The target is a sulfotransferase family protein from Roseobacteraceae.

Target sequence: MISHPHRTIFVHIPKCGGQSVEQAFLDDLGLDWGQRAPLMLGRNPSKAVGPPRLAHLSAAQYTRHHFVTDKMWDDYFTFTVVRDPVARAVSLFNHLRPVETLRAFVHDWLPAQFTRAPDDRSAKFHFVRPQVDFLAGDGGTLLPDRVFHLETLGRDWPALQNTANLGAPLPHRNRSVDGATRRDLADKDLDQIVVLYAKDFEAFGYTQDAGQPKRRLFPSFGKGA

Starting binder, a nanobody (VHH) numbered sequentially along its chain: ELQLVESGGGLVQAGGSLTVSCAASGFNIRMKAMGWSRQAPGKERELVAYIEIDGITYYEDTVKGRFTISRDNAKNTLYLQMNSLKPEDTAMYYCARFRWGSWEPAYWGQGTQVTVSG

Here is the predicted structure of the unmutated complex.
């Protein structure tokens, strides 16, 4: 998402609560969801570059494919929302339903997507890839200015509002109670999710246990740690 | 156009105080993580103070309680207030801009010299 009035770019990782964030920016502009195209929330007209939906451009794709200039990326506030990789995996299953069972999704279908070439324009791999892949530039550096965690986004929303000059509250979205939950995962299913999304657990301070992400501990400054 | 310009360095007596400033252009400092690094002669550059976008601050252990990082978003300026200065604080002080999750500066300025005489 790009909001020029807010001088803000939001890197929307699939199934990390991004639509509520986008709706808040629309609300602040007096726009409804049907009017979302000016924020780059429509379909991608290009057949050659980028994802089918512009909302899911990775941080690097914004500049690499000339959706913004390097100067615009550097000037704008750039942020993302990340999610517990276990909860995200369950949400991906409930959204995509490519197979009947959560077990077949975790052990058969999802690993098969990871063995495909990364440049496959198929929406399937891009939609399910690790969250780090949406944020990393060349050499593995994370490109956004700020990373929020979905699990604490309500608490951190005033900080986002202040930085982005965003007046609107975070909208609540009703979720269906139908579908798989974390309780439907066996220990082997959890182990497989940890293997597939190991980068996300490490980068964002998540563990395989349900709960809030661990706070990052900084080592001593200027020391070889 | 992206520029970080440090000023306010100079010679100060041990136990004295000094404030260094960094004027930023080409971006809004309220939207970026910022910090101060220093380099003494013959030593490696070290990060001494860091301020996150939300205003949370971090300090290197030897300057903690003596140095204060702050910013004036209206002036687009970063500050380092240095109190109880010691000869070992003698260094070139650099303003720096950071990306999330990295201690490596994305950009830094030309520096301003601080010299503490004993």
């Amino acid at each position: 998402m790009i909001s020029h009035p807010h001088r803000t770019i939001f890197v929307h990782i699939p199934k990390c609560g991004g639509q509520s964030v986008e709706q808040a920016f629309l609300d602040d502009l007096g726009l409804d969801w049907g009017q979302r195209a000016p924020l780059m929330l429509g379909r991608n007209p290009s057949k050659a570059v980028g994802p089918p939906r512009l909302a899911h451009l990775s941080a690097a794709q914004y500049t690499r494919h000339h959706f913004v200039t390097d100067k615009m990326w550097d000037d704008y506030f750039t942020f993302t929302v990340v999610r517990d990789p276990v909860a995200r995996a369950v949400s991906l299953f409930n959204h995509l339903r490519p197979v009947e069972t959560l077990r077949a999704f975790v052990h058969d279908w999802l690993p098969a997507q990871f063995t495909r070439a990364p440049d496959d324009r198929s929406a399937k791999f891009h939609f399910v890839r690790p969250q780090v892949d949406f944020l990393a530039g060349d050499g593995g550096t994370l490109l956004p200015d700020r990373v929020f965690h979905l699990e604490t986004l309500g608490r951190d929303w005033p900080a986002l509002q202040n930085t982005a000059n965003l007046g609107a509250p975070l909208p609540h979205r009703n979720r269906s109670v139908d579908g798989a939950t974390r309780r439907d995962l066996a220990d082997k299913d959890l182990d497989q999710i940890v293997v597939l999304y190991a980068k996300d657990f490490e980068a964002f301070g998540y563990t395989q246990d349900a709960g809030q992400p661990k706070r990052r501990l900084f080592p001593s400054f200027g020391k070889g740690a | 156009e992206l520029q970080l310009v440090e000023s306010g360095g100079g010679l100060v007596q041990a136990g004295g105080s000094l404030t260094v400033s960094c004027a930023a252009s080409g971006f809004n400092i309220r939207m970026k993580a910022m910090g101060w690094s220093r380099q003494a002669p013959g030593k490696e550059r070290e990060l001494v103070a860091y301020i996150e976008i939300d205003g949370i601050t971090y300090y290197e252990d030897t300057v903690k309680g003596r140095f204060t990082i702050s910013r004036d978003n209206a002036k687009n300026t970063l500050y380092l207030q240095m109190n109880s200065l010691k000869p070992e604080d003698t260094a070139m002080y650099y303003c720096a801009r950071f990306r999330w999750g990295s201690w490596e500066p994305a950009y830094w300025g030309q520096g301003t010299q601080v010299t503490v005489s004993g």

All structures and binding effects described here are computed predictions, and none has been measured.

## Design 1: G26N/W100I

The binder's G26, in CDR1, only grazes the target's D75, while W100, in CDR3, lies against the target's L142, R146, V147, F204 and R216. What does the double swap G26N/W100I do?

Result: The predicted effect is strongly negative, and the starting design remains the incumbent. The variant cannot be placed reliably on the target. Isoleucine may be too small to cover the patch that tryptophan spans, but the two swaps cannot be judged separately here.

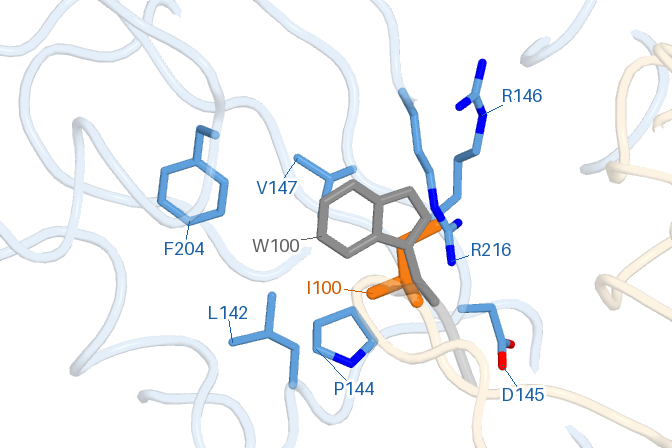
W100I beside target residues L142, R146, V147, F204 and R216, with the old side chain in gray, the new one in orange and the target's residues in blue. These views use one predicted model apiece and draw its polar contacts as dashes; the discussion ignores those that don't recur across predictions.

## Design 2: I53N

In CDR2, the binder's I53 rests against the target's F77, D145 and T163. How does I53N, which brings a polar side chain of similar size, fare?

Result: This swap has a large negative predicted effect, so the incumbent stays. No trustworthy model of the complex emerges. A likely reason is that an amide gives up nonpolar contact and is costly to shield from water unless it finds hydrogen-bond partners.

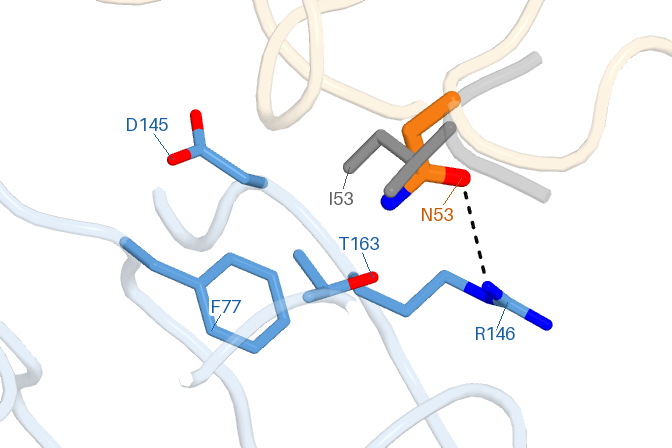
I53N with the target's F77, D145, R146 and T163.

## Design 3: W100N

The ring of the binder's W100 meets the target's hydrophobic L142, V147 and F204, along with R146 and R216. What happens with W100N as the only swap?

Result: The predicted effect is strongly negative, and the incumbent keeps W100. The variant's position on the target is uncertain, but this time the loss traces to a single residue. Together with the isoleucine variant, it suggests that this patch needs a broad, mostly nonpolar side chain.

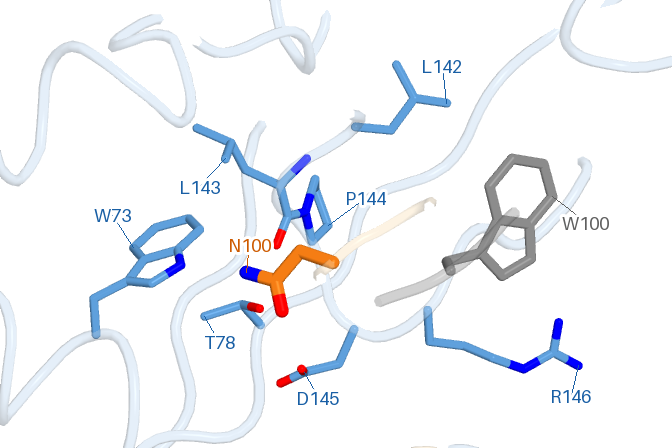
W100N, laid onto the earlier design's pose, with target residues including L142, L143, P144, D145 and R146.

## Design 4: S102D

The binder's S102, in CDR3, makes only glancing contact with the target's R216. What comes of placing an acidic group there with S102D?

Result: The swap is negative in its predicted effect and is not kept. The complex is too uncertain to read new contacts from, so the cause is unclear. A nearby target arginine is evidently no guarantee that an added carboxylate will help.

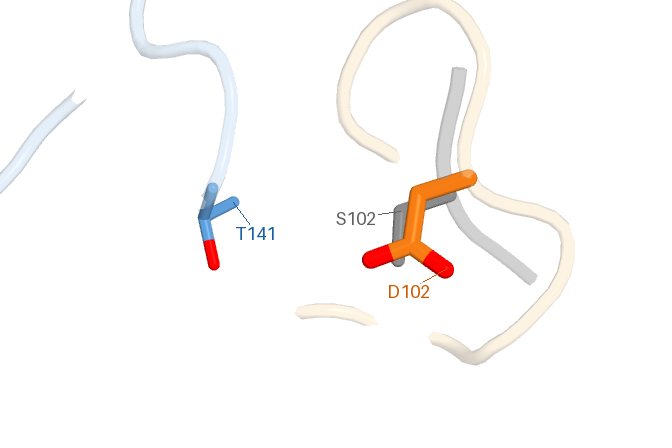
S102D with the target's T141.

## Design 5: R30E/R97H

The binder's R30, in CDR1, hydrogen-bonds to the backbone of the target's N162 and T163. Its R97, in CDR3, holds the target's D74 through a salt bridge and a hydrogen bond to the backbone. How does R30E/R97H compare with the incumbent?

Result: A large negative effect is predicted, with no dependable binding arrangement, and both arginines stay. Glutamate cannot donate hydrogen bonds to backbone carbonyls, and histidine is shorter than arginine and mostly uncharged. Either swap, or both, could account for the loss.

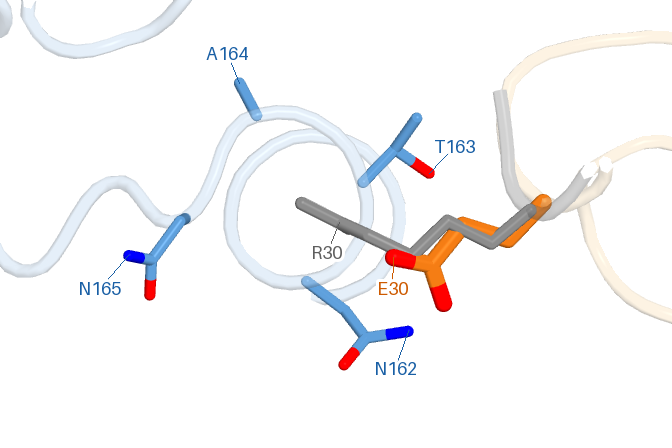
R30E, laid onto the earlier design's pose, with the target's N162, T163, A164 and N165.

## Design 6: S102M

The binder's small, polar S102 just brushes the target's R216. What does the longer, flexible, nonpolar side chain of S102M do?

Result: The predicted effect is strongly negative, and the incumbent is unchanged. The binder again lacks a reliable placement, so contacts offer no explanation. Since an acidic and a nonpolar replacement both lose ground, serine may matter for the shape of CDR3.

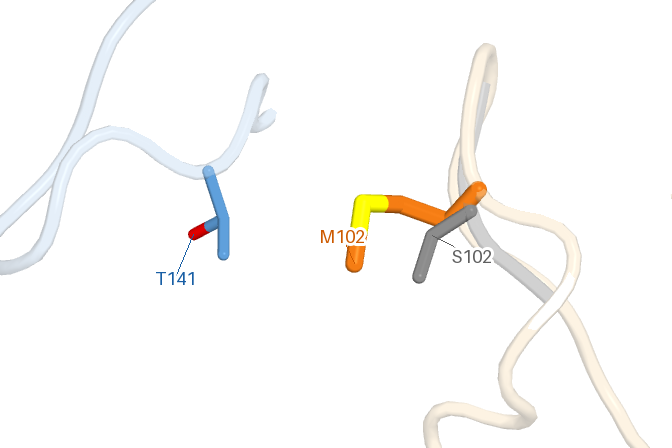
S102M with the target's T141.

## Design 7: Y59F

In CDR2, the binder's Y59 lightly contacts the target's F221. Does removing its hydroxyl with Y59F make a difference?

Result: The predicted effect is about neutral, and the incumbent retains Y59. Phenylalanine makes the same faint contact with the target's F221, which suggests that the hydroxyl contributes little to this interface.

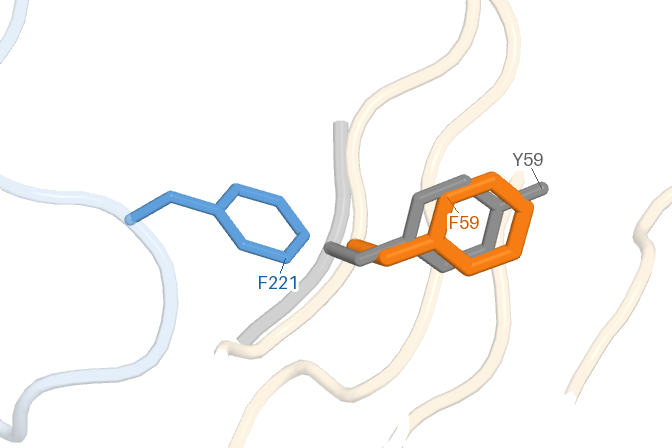
Y59F with the target's F221.

## Design 8: F27I

The binder's F27, in CDR1, skims the target's D74 and D75. What follows when F27I trades its aromatic ring for a smaller, branched side chain?

Result: The predicted effect is positive, and this design becomes the incumbent. I27 touches the same aspartates just as lightly, and the new contacts appear elsewhere. The binder's I53 now leans on the target's R146, while the binder's R97 and R99 gain salt bridges to the target's D145 and D74, respectively. The benefit is probably indirect, with isoleucine letting the loops settle more favorably against the target.

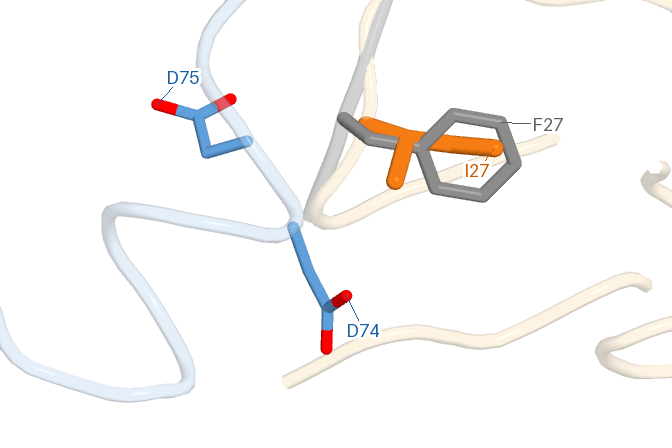
F27I with the target's D74 and D75.

## Design 9: D54A/W103Y

In the new incumbent, D54 of CDR2 forms a salt bridge with the target's R146, and W103 of CDR3 sits against the target's F218. What is the effect of D54A/W103Y?

Result: The pair has a strongly negative predicted effect, and neither swap is carried forward. A54 makes no lasting contact with the target, and Y103 lies against the target's P219 instead of F218. The lost charge pair and the smaller ring are both plausible causes, and this design does not separate them.

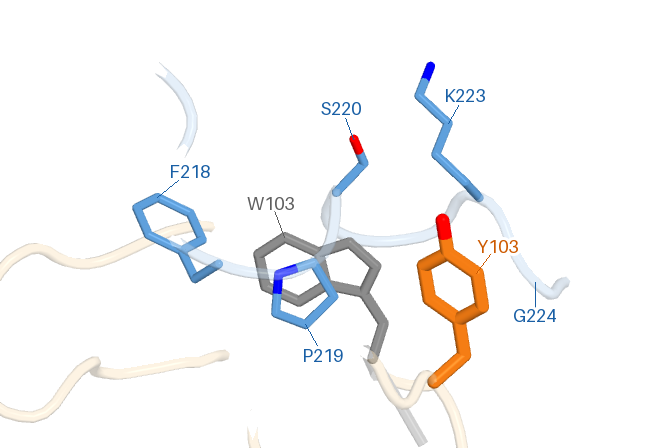
W103Y with target residues including F218, P219 and S220.

## Design 10: M31R

The binder's M31, in CDR1, nestles against the target's F77 and T163. How does M31R, with its long chain and charged tip, fare in that spot?

Result: A positive effect is predicted, and the incumbent now carries F27I/M31R. R31 keeps the contacts with the target's F77 and T163, and adds hydrogen bonds to T8 and to the backbone of H6, R7 and T163. Arginine's hydrocarbon stem probably stands in for methionine, while its tip reaches polar groups that methionine cannot satisfy.

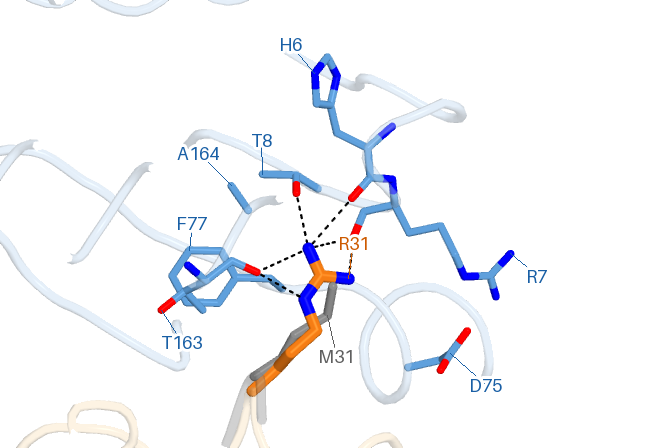
M31R with target residues including H6, R7, T8, F77 and T163.

## Design 11: I27R

The binder's I27 has only marginal contact with the target's acidic D74 and D75. What happens when I27R puts a basic side chain there?

Result: The predicted effect is negative and large, so I27 stays. The variant has no credible docked arrangement, despite the complementary charges. Phenylalanine and isoleucine both support a modelled complex, so this position may need a hydrophobic residue to hold CDR1 in shape.

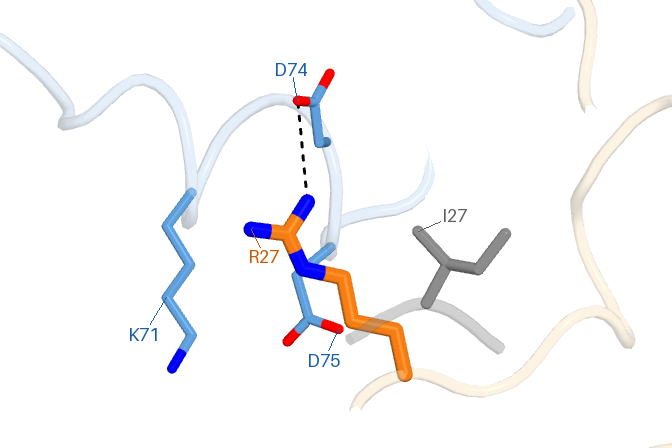
I27R with the target's K71, D74 and D75.

## Design 12: I53V

The incumbent's I53 presses against the target's D145, R146 and T163. What does shortening it by one carbon with I53V do?

Result: Essentially no change is predicted, and the incumbent stands. V53 keeps only the contact with the target's T163. Set beside the large loss with asparagine, this suggests that a branched, nonpolar side chain matters more here than its exact length.

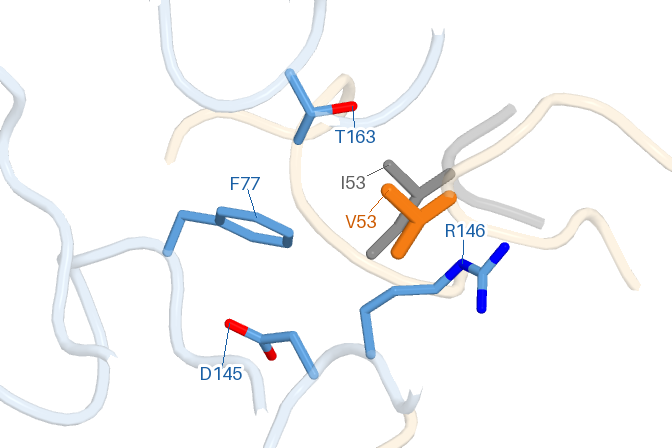
I53V with the target's F77, D145, R146 and T163.

## Design 13: S102W

In the incumbent, the binder's S102 has no persistent contact with the target. How does the bulky aromatic swap S102W turn out?

Result: The predicted effect is negative, and serine is retained. W102 only grazes the target's P219, and the binder's R31 gains contact with the target's R7, neither of which explains the loss. Aspartate, methionine and tryptophan all fall short of serine, which fits a loop that prefers a small, uncharged residue, although the penalty does not simply grow with size.

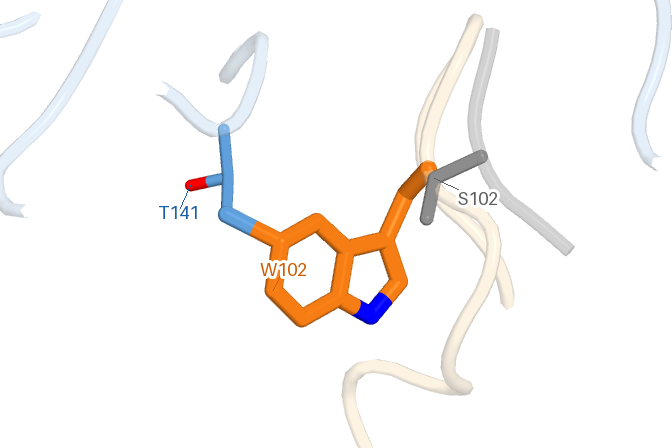
S102W with the target's T141.

## Design 14: R31Y

The binder's R31 lies against the target's F77 and T163, and hydrogen-bonds to T8 and the backbone of H6, R7 and T163. What changes when R31Y puts a ring with a hydroxyl in its place?

Result: The prediction is strongly negative, and the incumbent keeps R31. Y31 contacts the target's Y76, F77 and T163 but makes none of arginine's hydrogen bonds. The binder's I27 gains closer contact with the target's D74. However, the binder also loses hydrogen bonds from R30 to the target's N165 and from K32 to the target's Y76 backbone, as well as the salt bridge from R99 to the target's D74. Aromatic contact apparently cannot make up for this polar network.

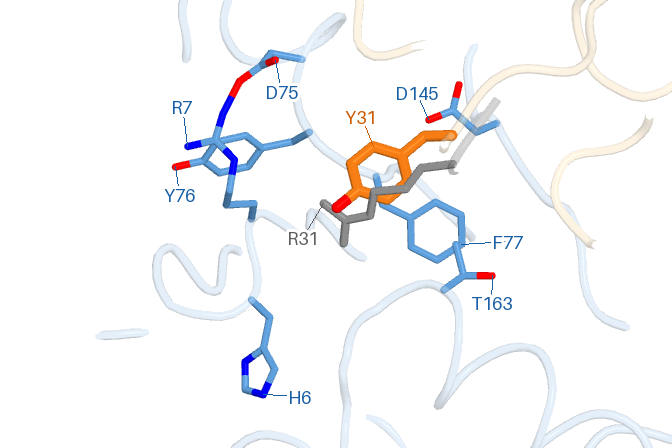
R31Y with target residues including H6, R7, Y76, F77 and T163.

## Design 15: E52D/I53V

In CDR2, the binder's E52 makes no consistent contact with the target, while I53 meets the target's D145, R146 and T163. What happens when E52D/I53V shortens both side chains?

Result: The predicted effect is positive, and this design takes over as the incumbent. D52 also lacks a lasting target contact, and V53 rests against the target's D145 and T163. In CDR3, the binder's W103 gains a hydrogen bond to the backbone of the target's P219 and contact with F221. Because I53V alone is neutral on the same incumbent, the gain points to E52D, by itself or together with valine. The shorter acid may act indirectly, by letting CDR3 shift.

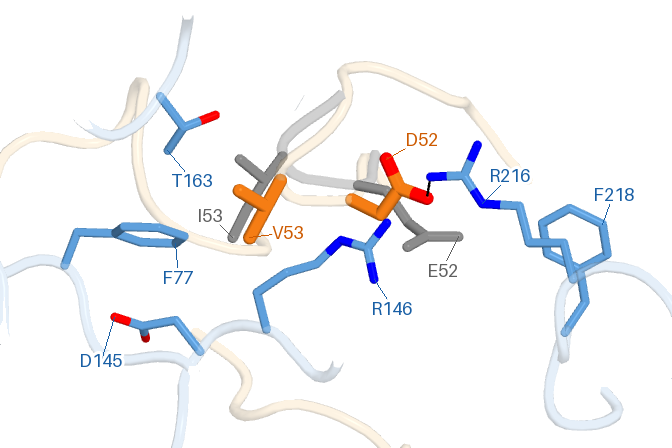
E52D/I53V with the target's F77, D145, R146, T163, R216 and F218.

## What the target wants

The best design overall carries F27I/M31R/E52D/I53V, and the predicted effect relative to the start is strongly positive, with a confidently modelled interface.

Final sequence: ELQLVESGGGLVQAGGSLTVSCAASGINIRRKAMGWSRQAPGKERELVAYIDVDGITYYEDTVKGRFTISRDNAKNTLYLQMNSLKPEDTAMYYCARFRWGSWEPAYWGQGTQVTVSG

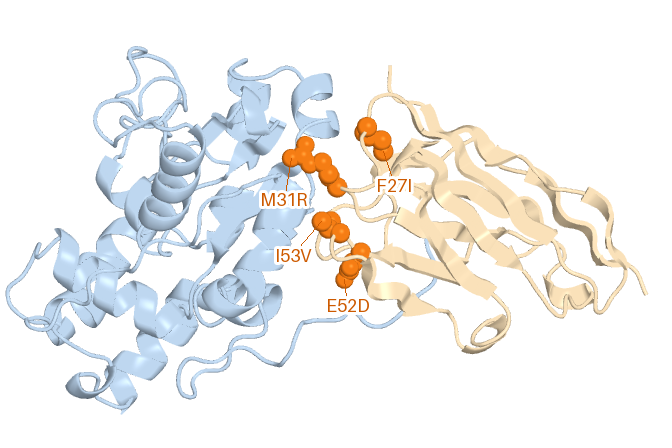
The whole final complex, with the target in pale blue, the binder in pale orange and the side chains that differ from the start as orange spheres.

The predictions favor long, basic side chains facing the target's backbone and aspartates. In the binder's CDR1, R30 bonds to the backbone of the target's N162 and T163, while R31 combines contact with the target's F77 and hydrogen bonds to H6, R7, T8 and T163. The binder's K32, R97 and R99 supply salt bridges to the target's acidic pair, D74 and D145. With the charges reversed, the binder's D54 pairs with the target's R146. Of these positions, only 31 is tested by single swaps.

They also favor large aromatic rings in CDR3. The binder's W100 covers the target's L142, R146, V147, F204 and L217, and its W103 lies along the target's P219, S220 and F221. The binder's L47, Y50 and Y58 also gather around that F221. In supporting roles, the binder does best with isoleucine at 27, aspartate at 52 (tested only beside V53), a branched nonpolar residue at 53 and serine at 102.

The predictions argue against shrinking the binder's W100, and against asparagine at 53, tyrosine at 31 or a larger residue at 102. The paired swaps that remove its salt bridges also fare poorly. Adding a charge merely because the opposite one lies nearby, as in I27R and S102D, is disfavored as well: the added charge that helps, R31, preserves the existing nonpolar contacts and finds hydrogen-bond partners for its tip.